# Substitutions in a nanobody against an Enterobacter SLT domain protein

Our target is the transglycosylase SLT domain-containing protein from the Enterobacter cloacae complex.

Target sequence: TLSVSWSHYPIAKVESGMNPHAVGWNHDGTRDVGLMQINSSHFSELERQGIDENQLINEPCTSIMVGASILSGMINVYGYNWEAVGAYNAGLKKENYPQRMRYAHKVWAKYQQIKSGK

Starting nanobody, numbered sequentially along the chain: QVQLQESGGGLVQAGGSLRLSCAASGNTLFVFIVGWYRQAPGKEREFVAGINILDRTTYADSVKGRFTISRDNAKNTVYLQMNSLKPEDTAVYYCAVGDLLGGYDAKSMRYWGQGTQVTVSS

This is the structural model for those sequences.
């Protein structure tokens, strides 16, 4: 079983509430789109690779796969741990450690709710 | 950790075809972009072809229409079909894997194979 499937479900719940069409606007003028809330700062590279914003919004599997790839990159940096999950949201900057751990706690809490079946 | 092994290289006459394989072990390829690169003696390593996590392909201008990259996730293997080969295609060919957002810049690739020699005689 791919580890990605267990990780991305609680991330999708935290990011979009499982809404594949979600769009959120950030203070820096970027936006987060789709099930996995992919940030628009990535859109230039994604477009070079044939993945456009409409796909991220309208194709939930595309959003999941792009999110899984982003998470895989964070695991490469931090290892298989909750800081890697935090980096999905807060990135890799040293000063963002508190933000990474706040996000990781959110995802952990959602994961616990899912495990309990409530 | 991913280990990559290229195969399928060899000597071929100009106009001929070869199919290179890049078999991965240690982890699945489906979350990685995969690129083929080549390096001729005395030259810098250059990008040849890439395939991303949604099977979208990218080709260097010098190989468009002649080379085709494909992926078989069940075999955890990526292929490079090389048709209409020319002497200038002679090089060691390498496969590499990296993260989607790093693109195909060689410096962004995380794991490299050992390479396979392709020699095209006139």
């Amino acid at each position: 079983t791919l580890s990605v499937s267990w990780s991305h479900y609680p991330i999708a719940k935290v990011e979009s509430g499982m809404n594949p069409h979600a769009v959120g606007w950030n203070h820096d003028g970027t936006r987060d789109v789709g099930l996995m809330q992919i940030n628009s700062s990535h859109f230039s590279e994604l477009e070079r690779q044939g993945i456009d914003e409409n796909q991220l919004i309208n194709e939930p599997c595309t959003s999941i796969m792009v999110g899984a790839s982003i998470l895989s990159g964070m695991i490469n940096v931090y290892g298989y741990n909750w800081e890697a999950v935090g980096a999905y949201n807060a990135g890799l900057k040293k000063e963002n450690y508190p933000q990474r751990m706040r996000y990781a706690h959110k995802v952990w809490a959602k994961y616990q709710q899912i495990k309990s079946g409530k | 950790q991913v280990q990559l092994q290229e195969s399928g290289g060899g000597l071929v006459q100009a106009g001929g075809s070869l199919r290179l394989s890049c078999a991965a072990s240690g982890n699945t390829l489906f979350v990685f972009i995969v690129g083929w690169y080549r390096q001729a003696p005395g030259k810098e390593r250059e990008f040849v072809a890439g395939i991303n996590i949604l099977d979208r392909t990218t080709y260097a201008d010098s190989v468009k229409g002649r080379f085709t990259i494909s992926r078989d996730n069940a075999k955890n293997t990526v292929y490079l079909q090389m048709n209409s080969l020319k002497p200038e295609d002679t090089a060691v060919y390498y496969c590499a894997v990296g993260d989607l957002l790093g693109g195909y810049d060689a410096k962004s690739m995380r794991y490299w194979g050992q390479g396979t020699q392709v020699t095209v005689s006139s």

Every structure and binding change here is computed, by a model that scores predicted interfaces, and none is measured.

## Candidate 1: p.Leu100Met

We begin in CDR3 with p.Leu100Met, and predicted affinity falls. The nanobody's Leu100 nestles among target Leu46, Gln49, Ile51, Val66 and Ser69, while its backbone hydrogen-bonds to Gln49 and Ser69. Methionine yields no reliable binding geometry, so we cannot read its contacts. It is also hydrophobic, which suggests that leucine's branched shape matters. The starting sequence remains the working design.

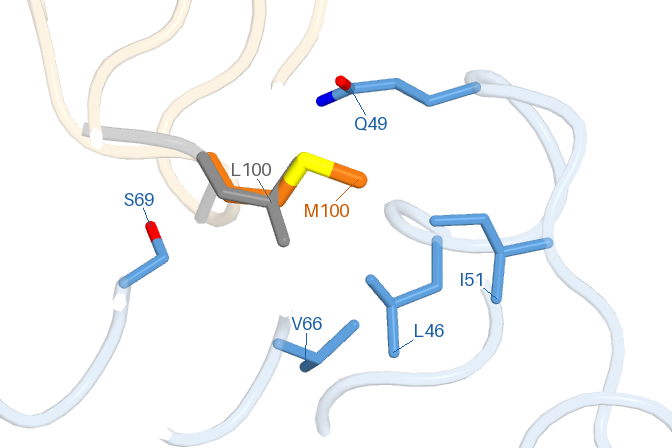
Here p.Leu100Met appears with the old side chain in gray, the new one in orange, and target Leu46, Gln49, Ile51, Val66 and Ser69 in blue. In every panel, a dashed line is a polar contact in that particular model; the text goes by what most predictions agree on, which may be fewer bonds.

## Candidate 2: p.Leu100Lys

At the same position, p.Leu100Lys is inferior by the score. Again the nanobody's placement is uncertain. Lysine is unbranched and would bring a charge into the largely greasy patch around target Leu46 and Val66, which is plausibly costly. We keep leucine.

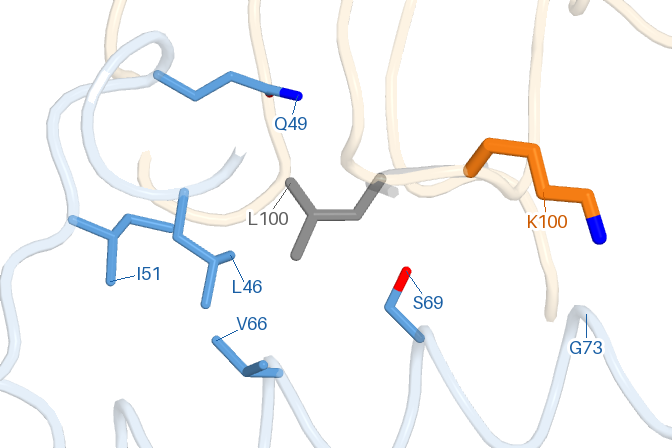
The p.Leu100Lys variant is laid onto the earlier design's pose, near target Leu46, Gln49, Ile51, Val66 and Ser69.

## Candidate 3: p.Val31Leu

Moving to CDR1, we make p.Val31Leu, and predicted affinity rises. Valine rests against target Ser72 and forms a backbone hydrogen bond to Ser69. Leucine preserves both and also presses against Ala68 and Ser69, so its extra reach probably covers this helix more fully.

Other nanobody residues adjust. Phe32 settles against target Ser72 and Asn76, and Asn52 gains a hydrogen bond to Gln49. Meanwhile, Arg56 loses its packing with target Gly50, Leu100 leaves Ile51, and Arg110 gives up its hydrogen bond to Asn76. This becomes the working design.

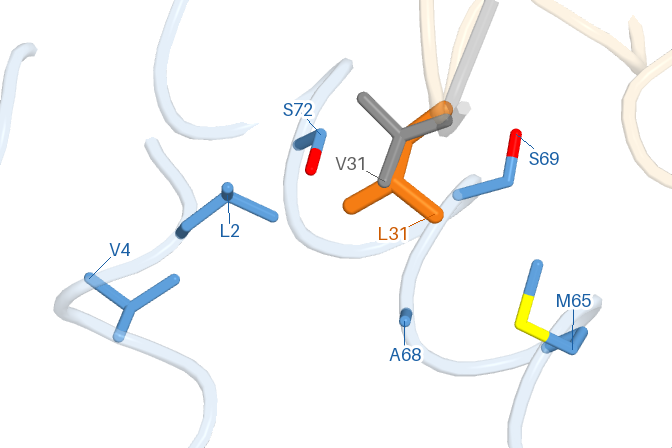
The substitution p.Val31Leu is shown beside target Met65, Ala68, Ser69 and Ser72.

## Candidate 4: p.Phe32Lys

Next door, p.Phe32Lys is superior by the score. Phenylalanine lays a nonpolar ring against target Ser72 and Asn76, both polar, whereas lysine hydrogen-bonds to Ser72. A flexible hydrogen-bond donor seems to suit this surface better than a ring does. We carry Lys32 forward.

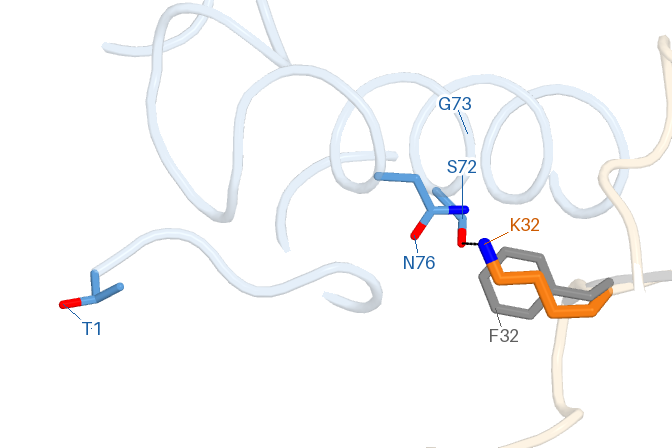
This view shows p.Phe32Lys with target Ser72, Gly73 and Asn76.

## Candidate 5: p.Leu100Asn

With p.Leu100Asn, predicted affinity falls sharply. In the working design, leucine contacts target Leu46, Val66 and Ser69, with a backbone hydrogen bond to Gln49. Asparagine leaves us without a trustworthy model of the complex. It branches much as leucine does but is polar, so this site appears to need hydrophobicity as well as shape. Leu100 stays.

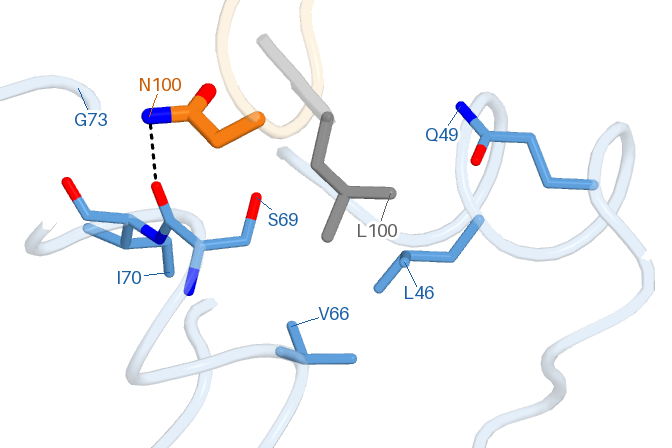
Target Leu46, Gln49, Val66, Ser69 and Ile70 surround p.Leu100Asn.

## Candidate 6: p.Arg56Lys

In CDR2, p.Arg56Lys leaves predicted affinity essentially unchanged. Arginine hydrogen-bonds to target Gln55 and the backbone of Gly50, while lysine only grazes Gln49, Gly50 and Gln55. Elsewhere, the nanobody's Lys32 picks up a hydrogen bond to target Asn76. Either that compensates, or arginine's bonds are worth little. The working design keeps Arg56.

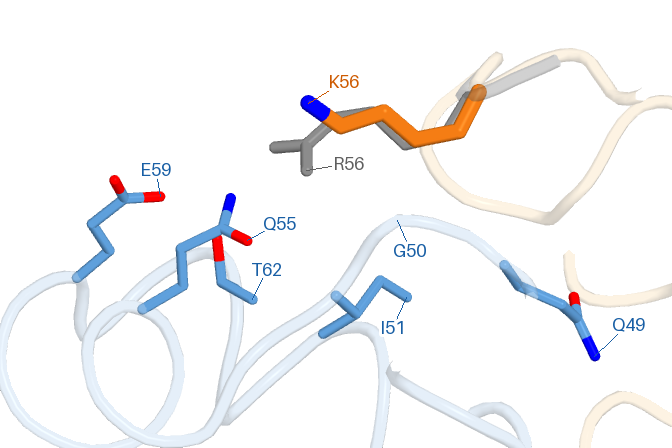
We see p.Arg56Lys near target Gln49, Gly50, Ile51 and Gln55.

## Candidate 7: p.Phe30Ser, p.Asp99Asn and p.Lys107Asp

Together, p.Phe30Ser, p.Asp99Asn and p.Lys107Asp are superior by the score. In CDR1, Phe30 leans on target Met65, which serine merely brushes. In CDR3, Asn99 hydrogen-bonds to target Asn76 just as aspartate does, but without the charge. Position 107 has no consistent contact with the target as either residue.

The nanobody's Lys32 also gains a hydrogen bond to target Asn76, while Leu31 loses packing against Met65 and Ser69. These mixed changes do not clearly explain the gain, and we cannot credit any single substitution. All three enter the working design.

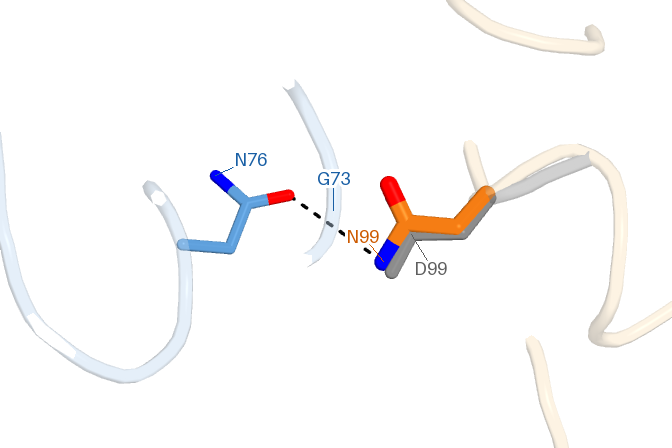
The substitution p.Asp99Asn is drawn with target Gly73 and Asn76.

## Candidate 8: p.Thr58Lys

Back in CDR2, p.Thr58Lys is about level with the working design by the score. Threonine and lysine both just skim target Arg48. You might expect the like charges to repel, but the contact is probably too marginal to matter. We retain threonine.

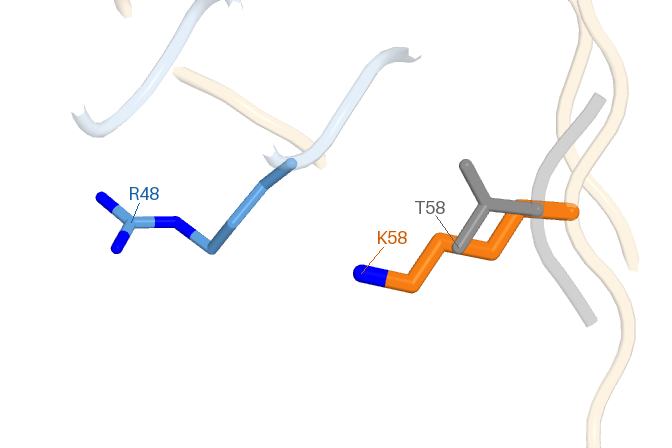
Here p.Thr58Lys appears beside target Arg48.

## Candidate 9: p.Gly103Phe

Predicted affinity falls steeply with p.Gly103Phe in CDR3. Glycine lies at the fringe of target Glu45 and Gln49, and phenylalanine sets its ring against Arg48 and Gln49. The nanobody's Tyr104 loses contact with target Gln49, although Leu100 gains packing there and Leu31 reaches Met65.

Notice that added contact need not help. The ring may displace Tyr104, or the loop may need a backbone shape that comes easily only to glycine. Gly103 stays.

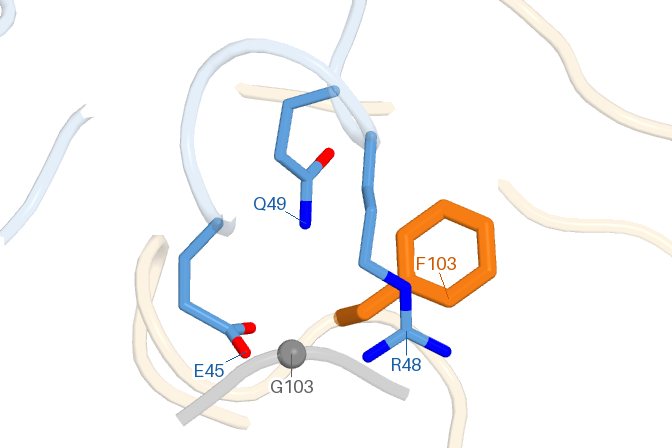
The close-up shows p.Gly103Phe with target Glu45, Arg48 and Gln49.

## Candidate 10: p.Arg56Lys, p.Thr58Lys and p.Gly102Leu

The combination of p.Arg56Lys, p.Thr58Lys and p.Gly102Leu is inferior by the score. Arg56 now rests on target Gly50, and its replacement only skirts Gln49, Gly50 and Gln55. Position 58 remains at the edge of target Arg48, and neither glycine nor leucine at 102 engages the target consistently.

The contacts offer little explanation. Each lysine has been neutral alone, so we might suspect lost CDR3 flexibility at 102, but that substitution is not isolated. We adopt none of them.

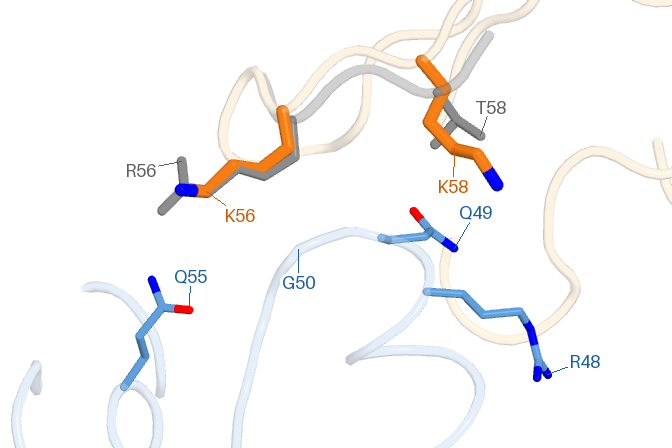
The substitutions p.Arg56Lys and p.Thr58Lys are shown with target Arg48, Gln49, Gly50 and Gln55.

## Candidate 11: p.Arg56Lys

Made alone in the current working design, p.Arg56Lys has no appreciable effect on predicted affinity. Arginine's packing with target Gly50 again gives way to glancing contact with Gln49, Gly50 and Gln55. No compensating bond appears this time, which suggests that this contact with the target's loop contributes little. Arginine remains.

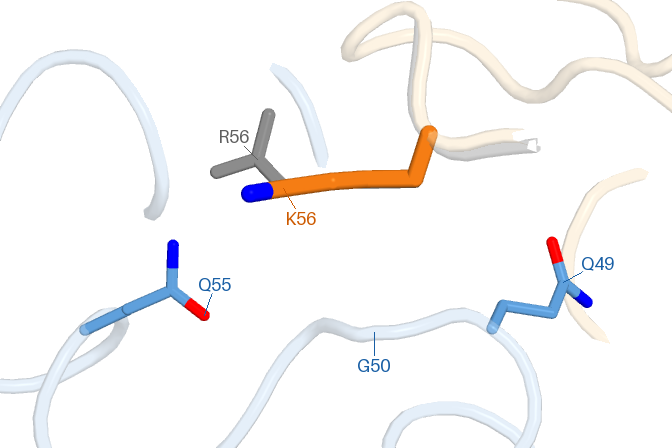
Target Gln49, Gly50 and Gln55 are drawn around p.Arg56Lys.

## Candidate 12: p.Leu31Arg

In CDR1, p.Leu31Arg is far inferior by the score. Leucine sits against target Ala68 and Ser72, with its backbone bonded to Ser69. Arginine keeps only faint contact with Ala68 and Ser69.

The losses spread: the nanobody's Lys32 no longer hydrogen-bonds to target Ser72 or Asn76, and Asn52 loses a bond to Gln49. Asn99 does gain packing and a hydrogen bond at target Ser69, and Leu100 meets Gln49, but these are evidently not enough. A long, charged side chain probably cannot seat CDR1 on this helix as leucine does. We keep Leu31.

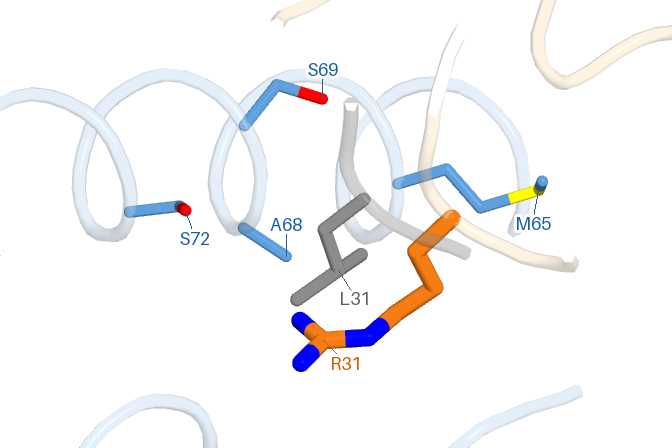
We see p.Leu31Arg with target Met65, Ala68, Ser69 and Ser72.

## Candidate 13: p.Asn99Ser

When we make p.Asn99Ser in CDR3, predicted affinity falls. Asparagine hydrogen-bonds to target Asn76, whereas serine, probably too short, finds no lasting partner on the target. The nanobody's Lys32 also loses its bonds to target Ser72 and Asn76, and Ile53 slips off Val66. Asn99 may therefore help organize the surrounding polar network, and we retain it.

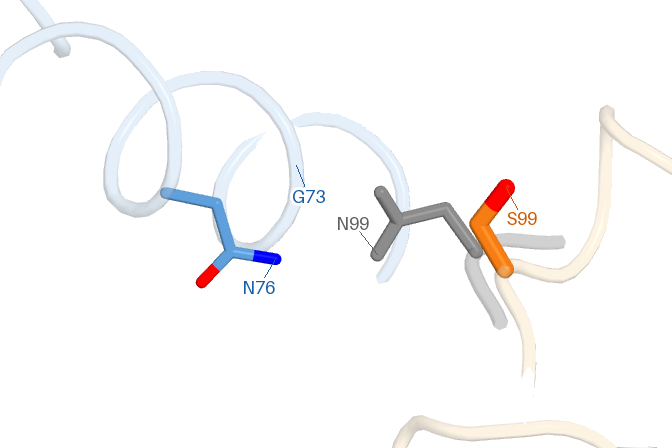
This view places p.Asn99Ser beside target Gly73 and Asn76.

## Candidate 14: p.Arg56His

The score rates p.Arg56His roughly equal to the working design. Histidine preserves arginine's contact with target Gly50, and it also rests against Gln49 and hydrogen-bonds to that residue's backbone. With arginine, lysine and histidine faring alike despite different contacts, this CDR2 position looks peripheral. We stay with arginine.

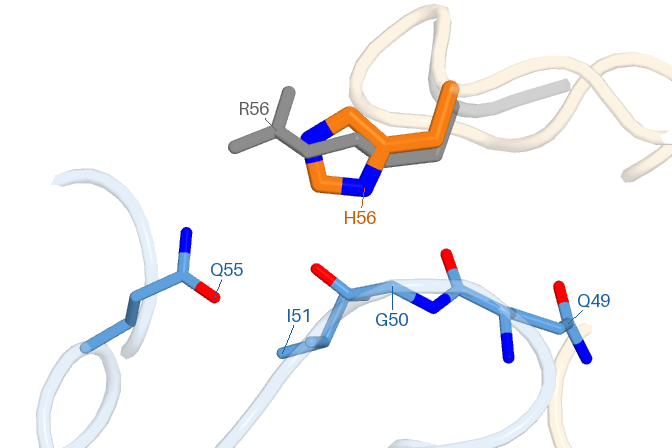
The substitution p.Arg56His appears with target Gln49, Gly50, Ile51 and Gln55.

## Candidate 15: p.Leu101Gln

For p.Leu101Gln in CDR3, predicted affinity falls. Leucine spans target His42, Leu46 and Ile70. Glutamine stays against Ile70 and hydrogen-bonds to its backbone, but lets go of His42 and Leu46. The new bond apparently does not repay the lost hydrophobic packing, and Leu101 stays.

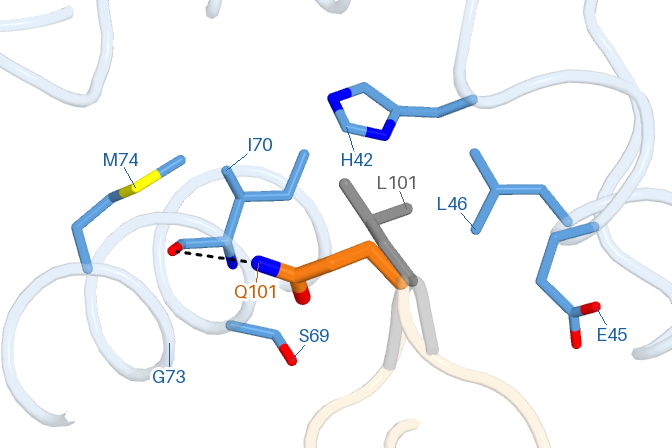
Target His42, Leu46, Ser69 and Ile70 frame p.Leu101Gln.

## Candidate 16: p.Lys32Arg

In CDR1, p.Lys32Arg is inferior by the score. Lysine hydrogen-bonds to both target Ser72 and Asn76, while arginine bonds only to Ser72. The charge is the same, so geometry is the likely difference: lysine's compact amino group may fit between these partners better than arginine's broad, flat tip. We keep lysine.

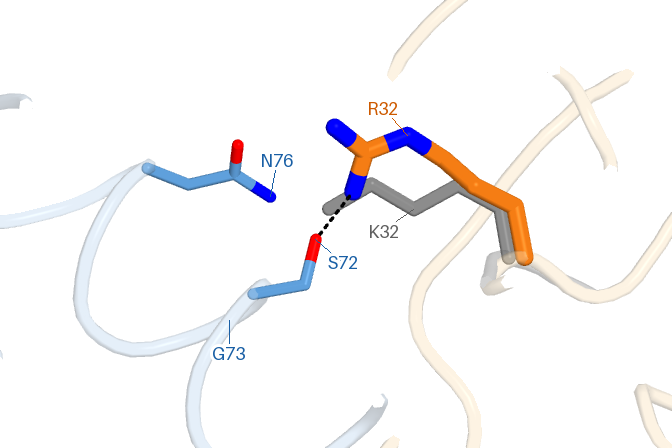
Here p.Lys32Arg is drawn with target Ser72, Gly73 and Asn76.

## Candidate 17: p.Lys32Phe

With p.Lys32Phe, which restores the starting residue, predicted affinity falls a long way. Lysine's hydrogen bonds to target Ser72 and Asn76 disappear, leaving a ring resting on Asn76. This agrees with candidate 4 and supports the inference that this polar surface favors a donor. Lys32 stays.

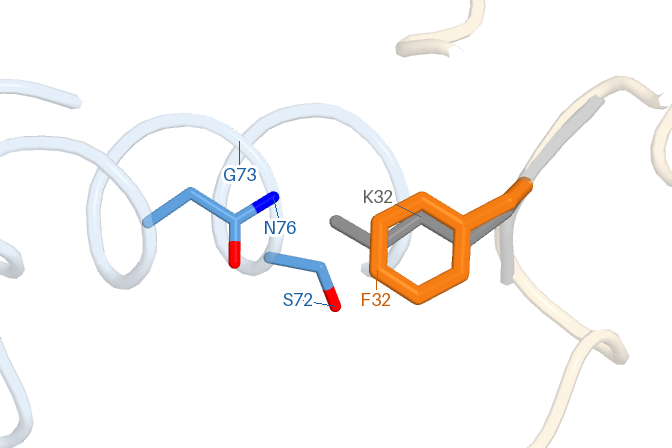
The close-up shows p.Lys32Phe near target Ser72, Gly73 and Asn76.

## What this target wants from a binder

The best design overall is candidate 7, carrying p.Phe30Ser, p.Val31Leu, p.Phe32Lys, p.Asp99Asn and p.Lys107Asp. Its predicted affinity is far above that of the starting nanobody, though confidence in the modelled interface is only moderate.

Final sequence: QVQLQESGGGLVQAGGSLRLSCAASGNTLSLKIVGWYRQAPGKEREFVAGINILDRTTYADSVKGRFTISRDNAKNTVYLQMNSLKPEDTAVYYCAVGNLLGGYDADSMRYWGQGTQVTVSS

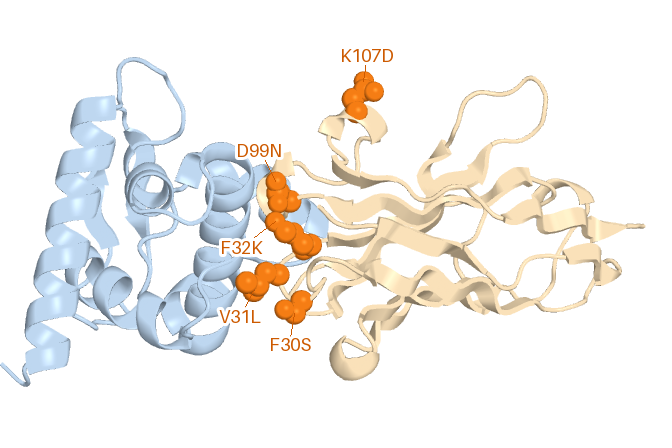
The whole final complex is shown with the target in pale blue, the nanobody in pale orange, and side chains that differ from the start as orange spheres.

The predictions favor a hydrophobic center. The nanobody's Leu100 and Leu101 cover the helical surface formed by target His42, Leu46, Val66, Ser69 and Ile70, and every replacement tried there is inferior. In CDR2, Ile53 and Leu54 extend that coverage toward target Ile51, Thr62 and Met65, while Asn52 hydrogen-bonds to Gln49, though none of those three nanobody positions is varied here.

Along the target helix from Ala68 to Asn76, the predictions favor leucine at nanobody position 31, then polar groups with the right reach: Lys32 bridging target Ser72 and Asn76, and Asn99 meeting Asn76. Nanobody positions 56 and 58 tolerate the substitutions tried without any predicted gain, and the separate worth of Ser30 and Asp107 is unknown.

In the nanobody, the predictions argue against methionine, lysine or asparagine at 100, glutamine at 101, arginine at 31, arginine or phenylalanine at 32, serine at 99, and a bulky ring in place of Gly103.